# Varying a minibinder against a Schlafen AlbA-2 domain protein

The methionine at the target's N-terminus occupied a distinctive place in the binding site: in the starting model, side chains from two different binder helices lay against it. The target was a Schlafen AlbA-2 domain-containing protein from Eubacteriales, possibly a single domain of it, and its partner was a 73-residue minibinder with three helices. All structures here were computed, so every effect on binding is a prediction, not a measurement.

Target sequence: MFDFQQISRYRENNRLEAKLATGGLPRSIWETYSAFANTYGGVILLGVEELPDHTLRVQGLLEPRELVDEFTALLQDPRVVSTNLLTPGDIQVLHVDGGDIVAITVPPAEQDQRPVYIGGDLARGSYRRSGDGDYHCTRAELNAMLGGRSH

Starting binder sequence: SSVLNPAERAVYNRLIEQIHQAKSLEEAGQIIANAIRNGASKKVIKRLIQHATITIDIHLEAEELEEGEEEEQ

Here is the predicted structure of the unmutated complex.
Amino acid sequence: MFDFQQISRYRENNRLEAKLATGGLPRSIWETYSAFANTYGGVILLGVEELPDHTLRVQGLLEPRELVDEFTALLQDPRVVSTNLLTPGDIQVLHVDGGDIVAITVPPAEQDQRPVYIGGDLARGSYRRSGDGDYHCTRAELNAMLGGRSH
Amino acid sequence: SSVLNPAERAVYNRLIEQIHQAKSLEEAGQIIANAIRNGASKKVIKRLIQHATITIDIHLEAEELEEGEEEEQ
């Protein structure tokens, strides 16, 4: 199992993303949410820094509960995300290496929920995960997702 | 649908906390097996498996990296 108490063992990949978030929710969190939802799922870590050598270091969050409340409220807004896939247990505040972090587990969306998109814009707000990056879905990828819904 | 009702969410949340504290794949698997035996709904079990699969895959990749580094030393 992924060991949240040993973050330094891990690197970003197609199922793991670290975001510093010490200045609040990064706008890129929604791109990652969409990308994980449309691919294999994954974990977003807030309060964790990716160093230049790609290792992960716990920075810690000053007000992790306020960050969770903001994220949770935005998840309810269809102008932010097309579908809220999460339950409260998917968002955890953890105390790790003397700092507080937030771990968000995004499950893969069901075929009839895809594409999961952000900003109310299916064509431009749908993302996929490839390697450690989030990329706009191509037209072909969008058509494949929409075709699966109609059958 | 995959939407959990309030009772299902409570069961899911408790079991996810136990899974996060598991020290091995065997412990995590036993938590899910016990949930099945105790009659947890299919929706809860499906979401537990999805969560565990994500966390297992991340951990397996880290073990592969550690093995490669040890061989180089």

Each design was made by mutating the best design so far, initially the starting binder, and was compared with it.

## Design 1: p.Tyr12Glu

The p.Tyr12Glu variant was predicted to associate less readily than the starting binder. In helix 1, Tyr12 had rested against target Gly89 and Asp90 and hydrogen-bonded to the latter. Glutamate instead made a hydrogen bond to target Thr87. Losing the ring and bringing a negative charge near an aspartate probably both hurt, and tyrosine stayed.

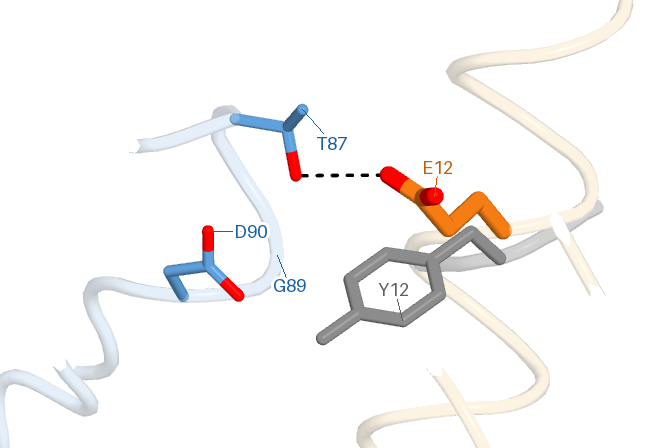
The p.Tyr12Glu site, with the old side chain gray, the new one orange, and target Thr87, Gly89 and Asp90 blue. Only one of the repeated predictions is pictured each time, with dashes for its possible hydrogen bonds; a bond that most other predictions lack is treated as absent in the text.

## Design 2: p.Leu4His

Consider p.Leu4His, which tended to worsen predicted binding. Leu4, in a binder loop, had only grazed target Thr87, and histidine found no lasting partner. Contacts shifted elsewhere, with binder Ile58 leaving target Tyr10, but nothing local clearly explained the result. Leucine was retained.

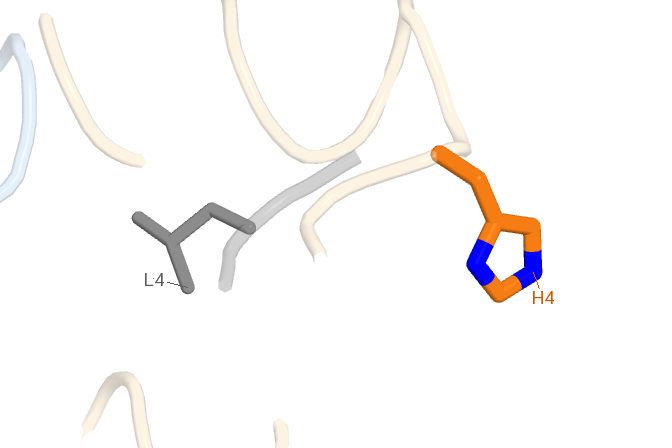
The p.Leu4His site, with the old binder laid onto the new pose and no target residue near enough to draw.

## Design 3: p.Gln21Tyr

If p.Gln21Tyr went ahead, the starting binder was expected to be far outperformed. Gln21 in helix 1 had made no persistent target contact. Tyrosine lay against target Leu94 and hydrogen-bonded to the backbone of target His95, while binder His20 also reached Leu94. The ring plausibly helped by covering this nonpolar surface. The mutation was carried forward.

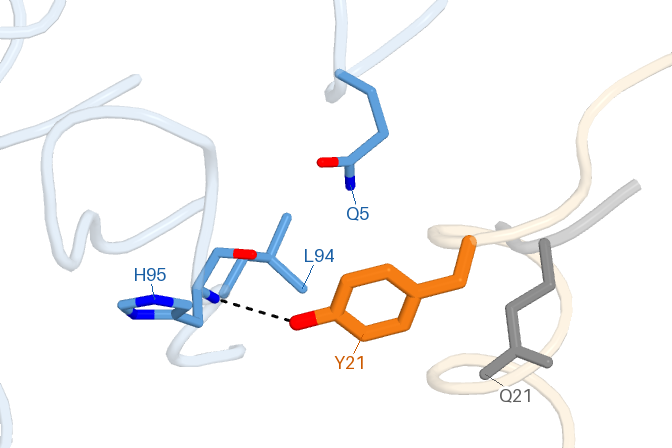
The p.Gln21Tyr site beside target Gln5, Leu94 and His95.

## Design 4: p.Ile58Glu

The short version for p.Ile58Glu: much worse predicted binding. Ile58 in helix 3 had nestled among target Phe2, Arg15, Leu16 and Val43. The variant could not be placed reliably on the target, so its contacts were unknown. Burying a carboxylate in this largely hydrophobic pocket was probably too costly, even with an arginine nearby. Isoleucine stayed.

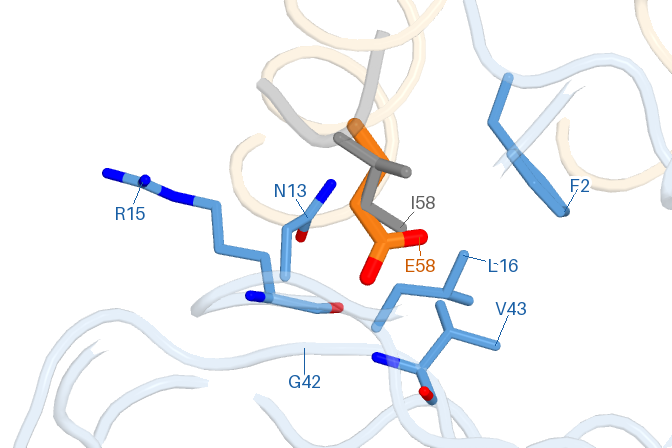
The p.Ile58Glu variant laid onto the earlier pose, near target Phe2, Arg15, Leu16 and Val43.

## Design 5: p.Glu61Asp

With p.Glu61Asp, the modelled binder associated less readily than the best design so far. Glu61 in helix 3 had lain against target Asn13 and Asn14. Aspartate, one methylene shorter, traded those contacts for a salt bridge to target Arg15. Reaching the asparagines may have mattered more than pairing charges, and the mutation was dropped.

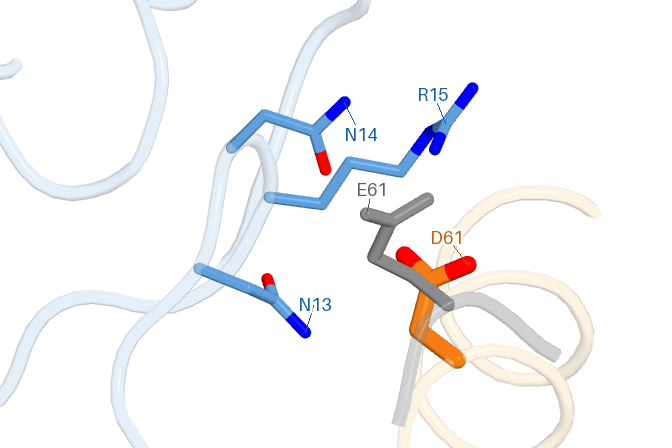
The p.Glu61Asp site with target Asn13, Asn14 and Arg15.

## Design 6: p.His20Phe

Take p.His20Phe, which tended to improve computed binding. His20 in helix 1 had touched target Phe4, Gln92 and Leu94. Phenylalanine kept those neighbors and added target Ala103. Its ring has no polar nitrogens to strip of water, which probably suited this mostly hydrophobic patch. Phe20 joined Tyr21 in the best design so far.

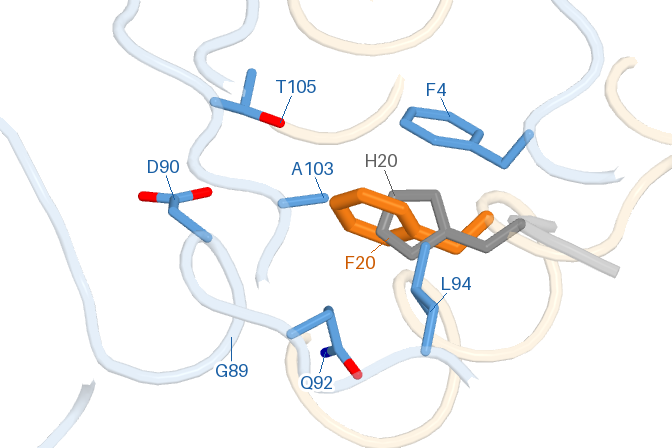
The p.His20Phe site facing target Phe4, Gln92, Leu94 and Ala103.

## Design 7: p.Phe20Gln

If p.Phe20Gln was made, the best design so far was predicted to remain much the better binder. Glutamine still touched target Phe4 and hydrogen-bonded to target Gln92, but gave up the ring's contacts with Leu94 and Ala103. Binder Tyr21 also left Leu94. A hydrogen bond apparently could not replace that nonpolar burial, so Phe20 stayed.

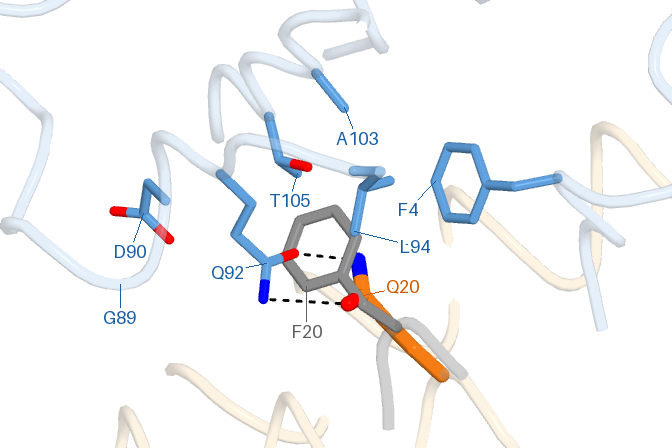
The p.Phe20Gln site among target Phe4, Gln92, Leu94 and Ala103.

## Design 8: p.His59Glu

In brief, p.His59Glu meant worse expected binding. His59 in helix 3 had contacted target Met1 and Tyr10, hydrogen-bonding to the tyrosine. Glutamate preserved the Met1 contact and the hydrogen bond and added a salt bridge to target Arg9, but no longer packed against Tyr10. The ion pair may have been worth less than the ring's fit. Histidine was kept.

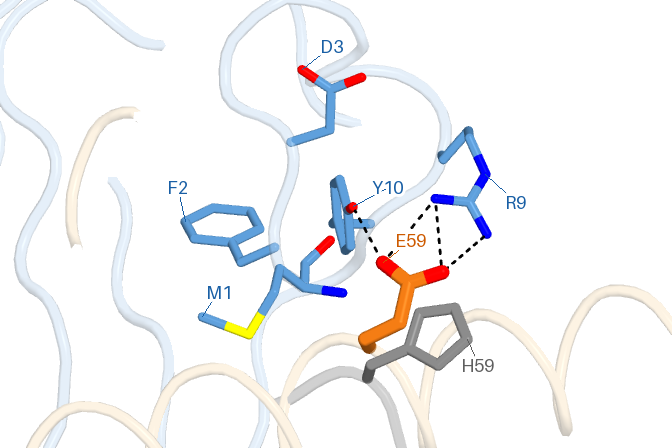
The p.His59Glu site with target Met1, Arg9 and Tyr10.

## Design 9: p.Leu25Ile

The p.Leu25Ile variant was computed to associate far less readily than the best design so far. At this helix 2 position, both side chains only brushed target Met1. Elsewhere, binder Ile56 gained target Met1 and binder His51 lost target Phe4. These modest shifts did not explain so large a loss. The design was set aside.

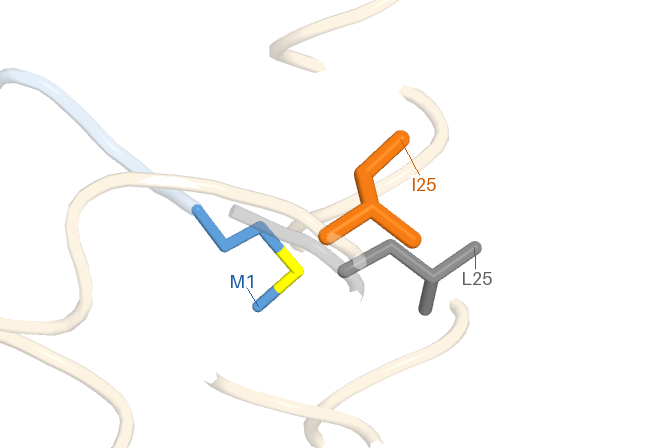
The p.Leu25Ile site near target Met1.

## Design 10: p.Leu25Val

Consider p.Leu25Val, which tended to worsen modelled binding greatly. Valine, like leucine, scarcely reached target Met1, yet binder Phe20 and Tyr21 both lost target Leu94. A beta-branched side chain may have altered how the helices sat together in this sequence, an indirect effect that the contacts could only suggest. Valine was not adopted.

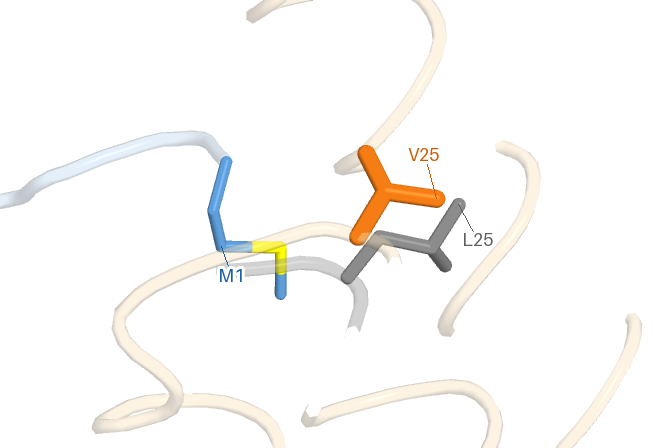
The p.Leu25Val site near target Met1.

## Design 11: p.Glu17Leu

With p.Glu17Leu in place, the variant was expected to fall far behind the best design so far. Glu17 in helix 1 had skimmed target Gln92, and leucine only skimmed Gln92 and Leu94. Binder Asn13 lost its hydrogen bond to the backbone of target Gly89, though the size of the penalty remained unclear from the contacts. Glutamate stayed.

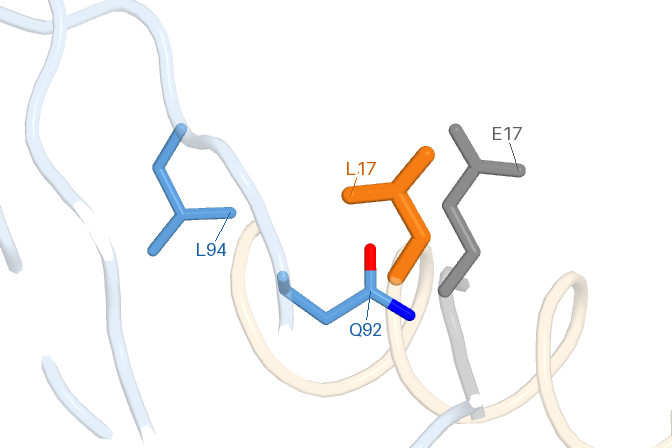
The p.Glu17Leu site beside target Gln92 and Leu94.

## Design 12: p.Ile16Val, p.Thr55Val and p.His59Glu

The short version for p.Ile16Val, p.Thr55Val and p.His59Glu together: worse predicted binding. Val16 in helix 1 kept isoleucine's contact with target Gly89. In helix 3, Thr55 had touched target Met1 and Phe4 and shared a backbone hydrogen bond with target Phe2; valine touched Met1 and Phe2 without that bond. Binder Glu59 again paired with target Arg9. Because p.His59Glu had been unfavorable alone, neither valine could be blamed separately. None was kept.

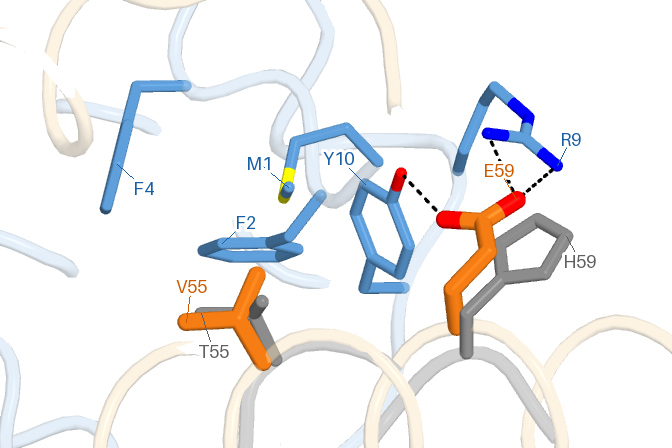
The p.His59Glu and p.Thr55Val sites with target Met1, Phe2, Phe4, Arg9 and Tyr10.

## Design 13: p.Ile54Met

The binder carrying p.Ile54Met was predicted to associate much less readily than the best design so far. Ile54 in helix 3 had sat against target Gly42, whereas methionine spread over target Gly41, Gly42, Thr105 and Pro107. Wider contact need not mean a better fit: ordering a long, flexible side chain against this surface may have cost more than it returned. Isoleucine remained.

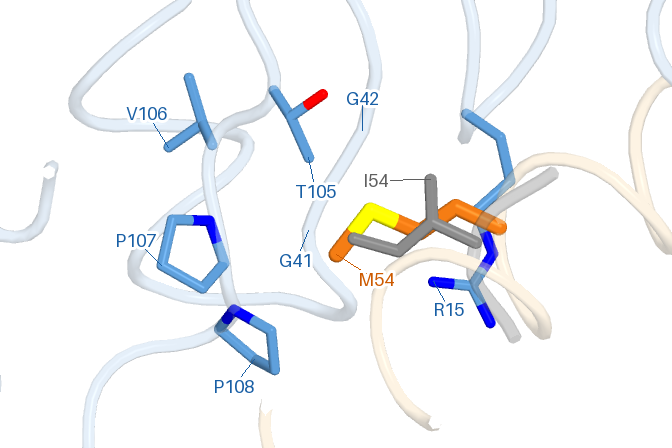
The p.Ile54Met site over target Gly41, Gly42, Thr105 and Pro107.

## Design 14: p.Glu61Thr

Take p.Glu61Thr, which tended to weaken computed binding. In the best design so far, Glu61 touched target Asn13 and Asn14 and formed a salt bridge with target Arg15. Threonine kept Asn13 and hydrogen-bonded to Arg15, but lost Asn14. As with aspartate, the side chain was perhaps too short, and it was dropped.

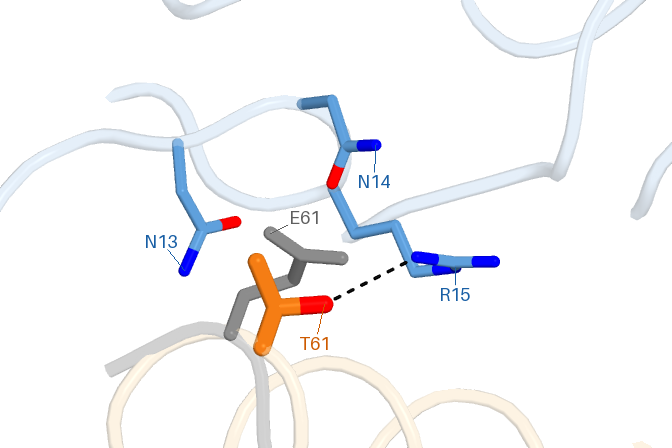
The p.Glu61Thr site with target Asn13, Asn14 and Arg15.

## Design 15: p.Tyr12Arg, p.Phe20Thr and p.Ile54Tyr

If p.Tyr12Arg, p.Phe20Thr and p.Ile54Tyr went ahead together, the best design so far was expected to be the better binder by a wide margin. No dependable model of the complex emerged. The mutations removed the ring beside target Asp90, removed the ring against target Phe4 and Leu94, and enlarged the residue facing target Gly42. Any of these could have contributed, and all were discarded.

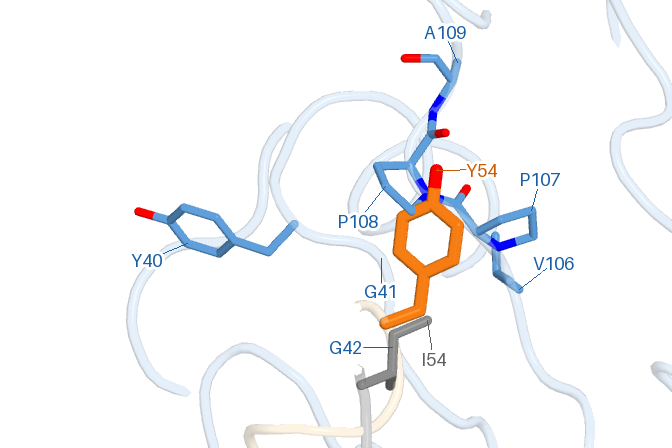
The p.Ile54Tyr site, with the variant laid onto the earlier pose near target Gly41, Gly42, Pro107 and Pro108.

## Design 16: p.Phe20Arg

In short, p.Phe20Arg gave far worse modelled binding. Arginine hydrogen-bonded to target Gln92 and touched target Leu94, but lacked phenylalanine's contacts with target Phe4 and Ala103. Binder Tyr21 again left Leu94. Together with the glutamine result, this suggested that the patch preferred a nonpolar ring to a flexible polar chain. Phe20 stayed.

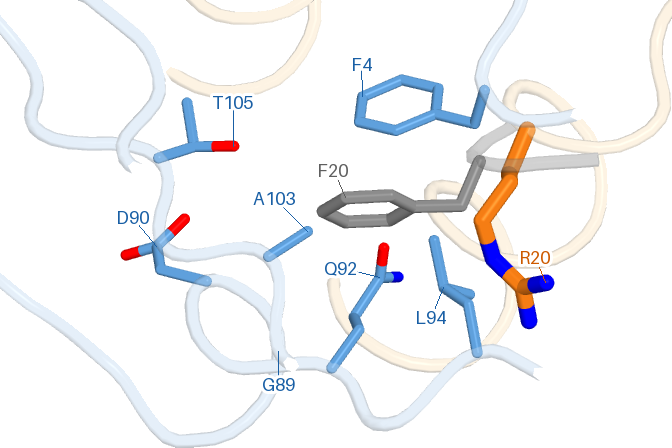
The p.Phe20Arg site facing target Phe4, Gln92, Leu94 and Ala103.

## Design 17: p.Ala28Val

The p.Ala28Val variant was expected to associate far less readily than the best design so far. Both alanine and valine at this helix 2 position contacted target Met1. Farther away, binder Tyr12 and Arg47 lost target Thr87, and binder His51 lost target Phe4, while other contacts formed. The added bulk may have nudged the binder out of position. Alanine was retained.

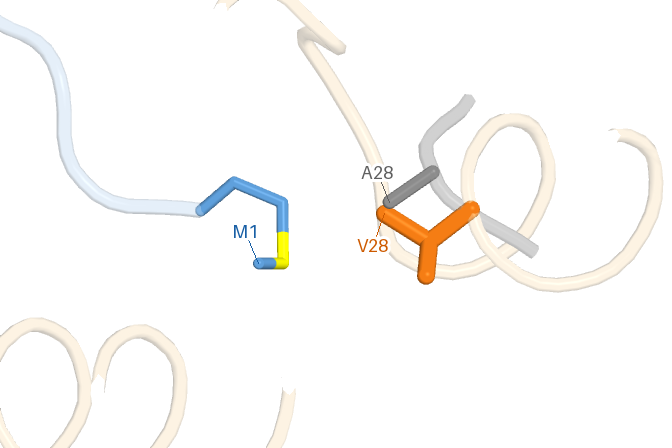
The p.Ala28Val site beside target Met1.

## Design 18: p.Ile16Ala, p.Leu25Ile and p.Glu61Gln

Consider p.Ile16Ala, p.Leu25Ile and p.Glu61Gln, which together tended to improve predicted binding. Binder Ala16 only grazed target Gly89, where isoleucine had packed, and Ile25 lost leucine's faint touch on target Met1. Binder Gln61 gave up the salt bridge to target Arg15 but hydrogen-bonded to target Asn13 and Asn14, plausibly because an amide of glutamate's length can both donate and accept. Elsewhere, binder Ser2 gained target Glu110, and binder Tyr21 lost target Leu94.

No single mutation could take the credit. Since p.Leu25Ile alone had been strongly unfavorable, its effect was either outweighed or changed by its companions. All three were carried forward.

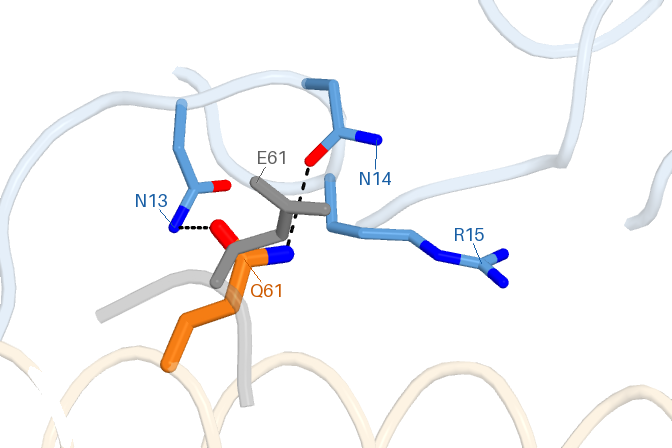
The p.Glu61Gln site with target Asn13, Asn14 and Arg15.

## The resulting binder

Design 18 was the best overall, with far better predicted binding than the start. It carried p.Ile16Ala, p.His20Phe, p.Gln21Tyr, p.Leu25Ile and p.Glu61Gln.

Final binder sequence: SSVLNPAERAVYNRLAEQIFYAKSIEEAGQIIANAIRNGASKKVIKRLIQHATITIDIHLQAEELEEGEEEEQ

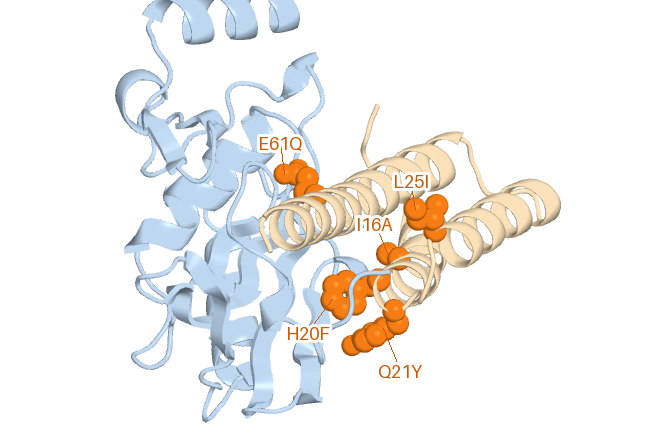
The whole final complex, with the target pale blue, the binder pale orange, and side chains that differ from the start as orange spheres.

## What this target wants from a binder

On binder helix 1, the predictions favored aromatic side chains: Phe20 against target Phe4, Gln92, Leu94 and Ala103, and Tyr12 hydrogen-bonded to target Asp90. They also favored Tyr21, although its target contact moved from Leu94 to Gln92 in the final model.

On binder helix 3, they favored hydrophobic Ile58 in the pocket around target Phe2, Leu16 and Val43, compact Ile54 over target Gly42, and His59 beside target Met1. Position 61 seemed to need a polar side chain long enough to reach target Asn13 and Asn14. Binder Lys46, Arg47 and Asp57 formed salt bridges with target Glu110, Asp90 and Arg15, respectively, but were never varied.

The predictions argued against flexible polar residues at binder position 20, glutamate at 12, 58 or 59, and shorter side chains at 61. They also favored keeping Leu4, Glu17 and a small Ala28, and they penalized beta-branched replacements of Leu25 when made alone. Positions with little target contact were therefore not free to vary, and an added salt bridge or wider contact did not by itself improve predicted binding.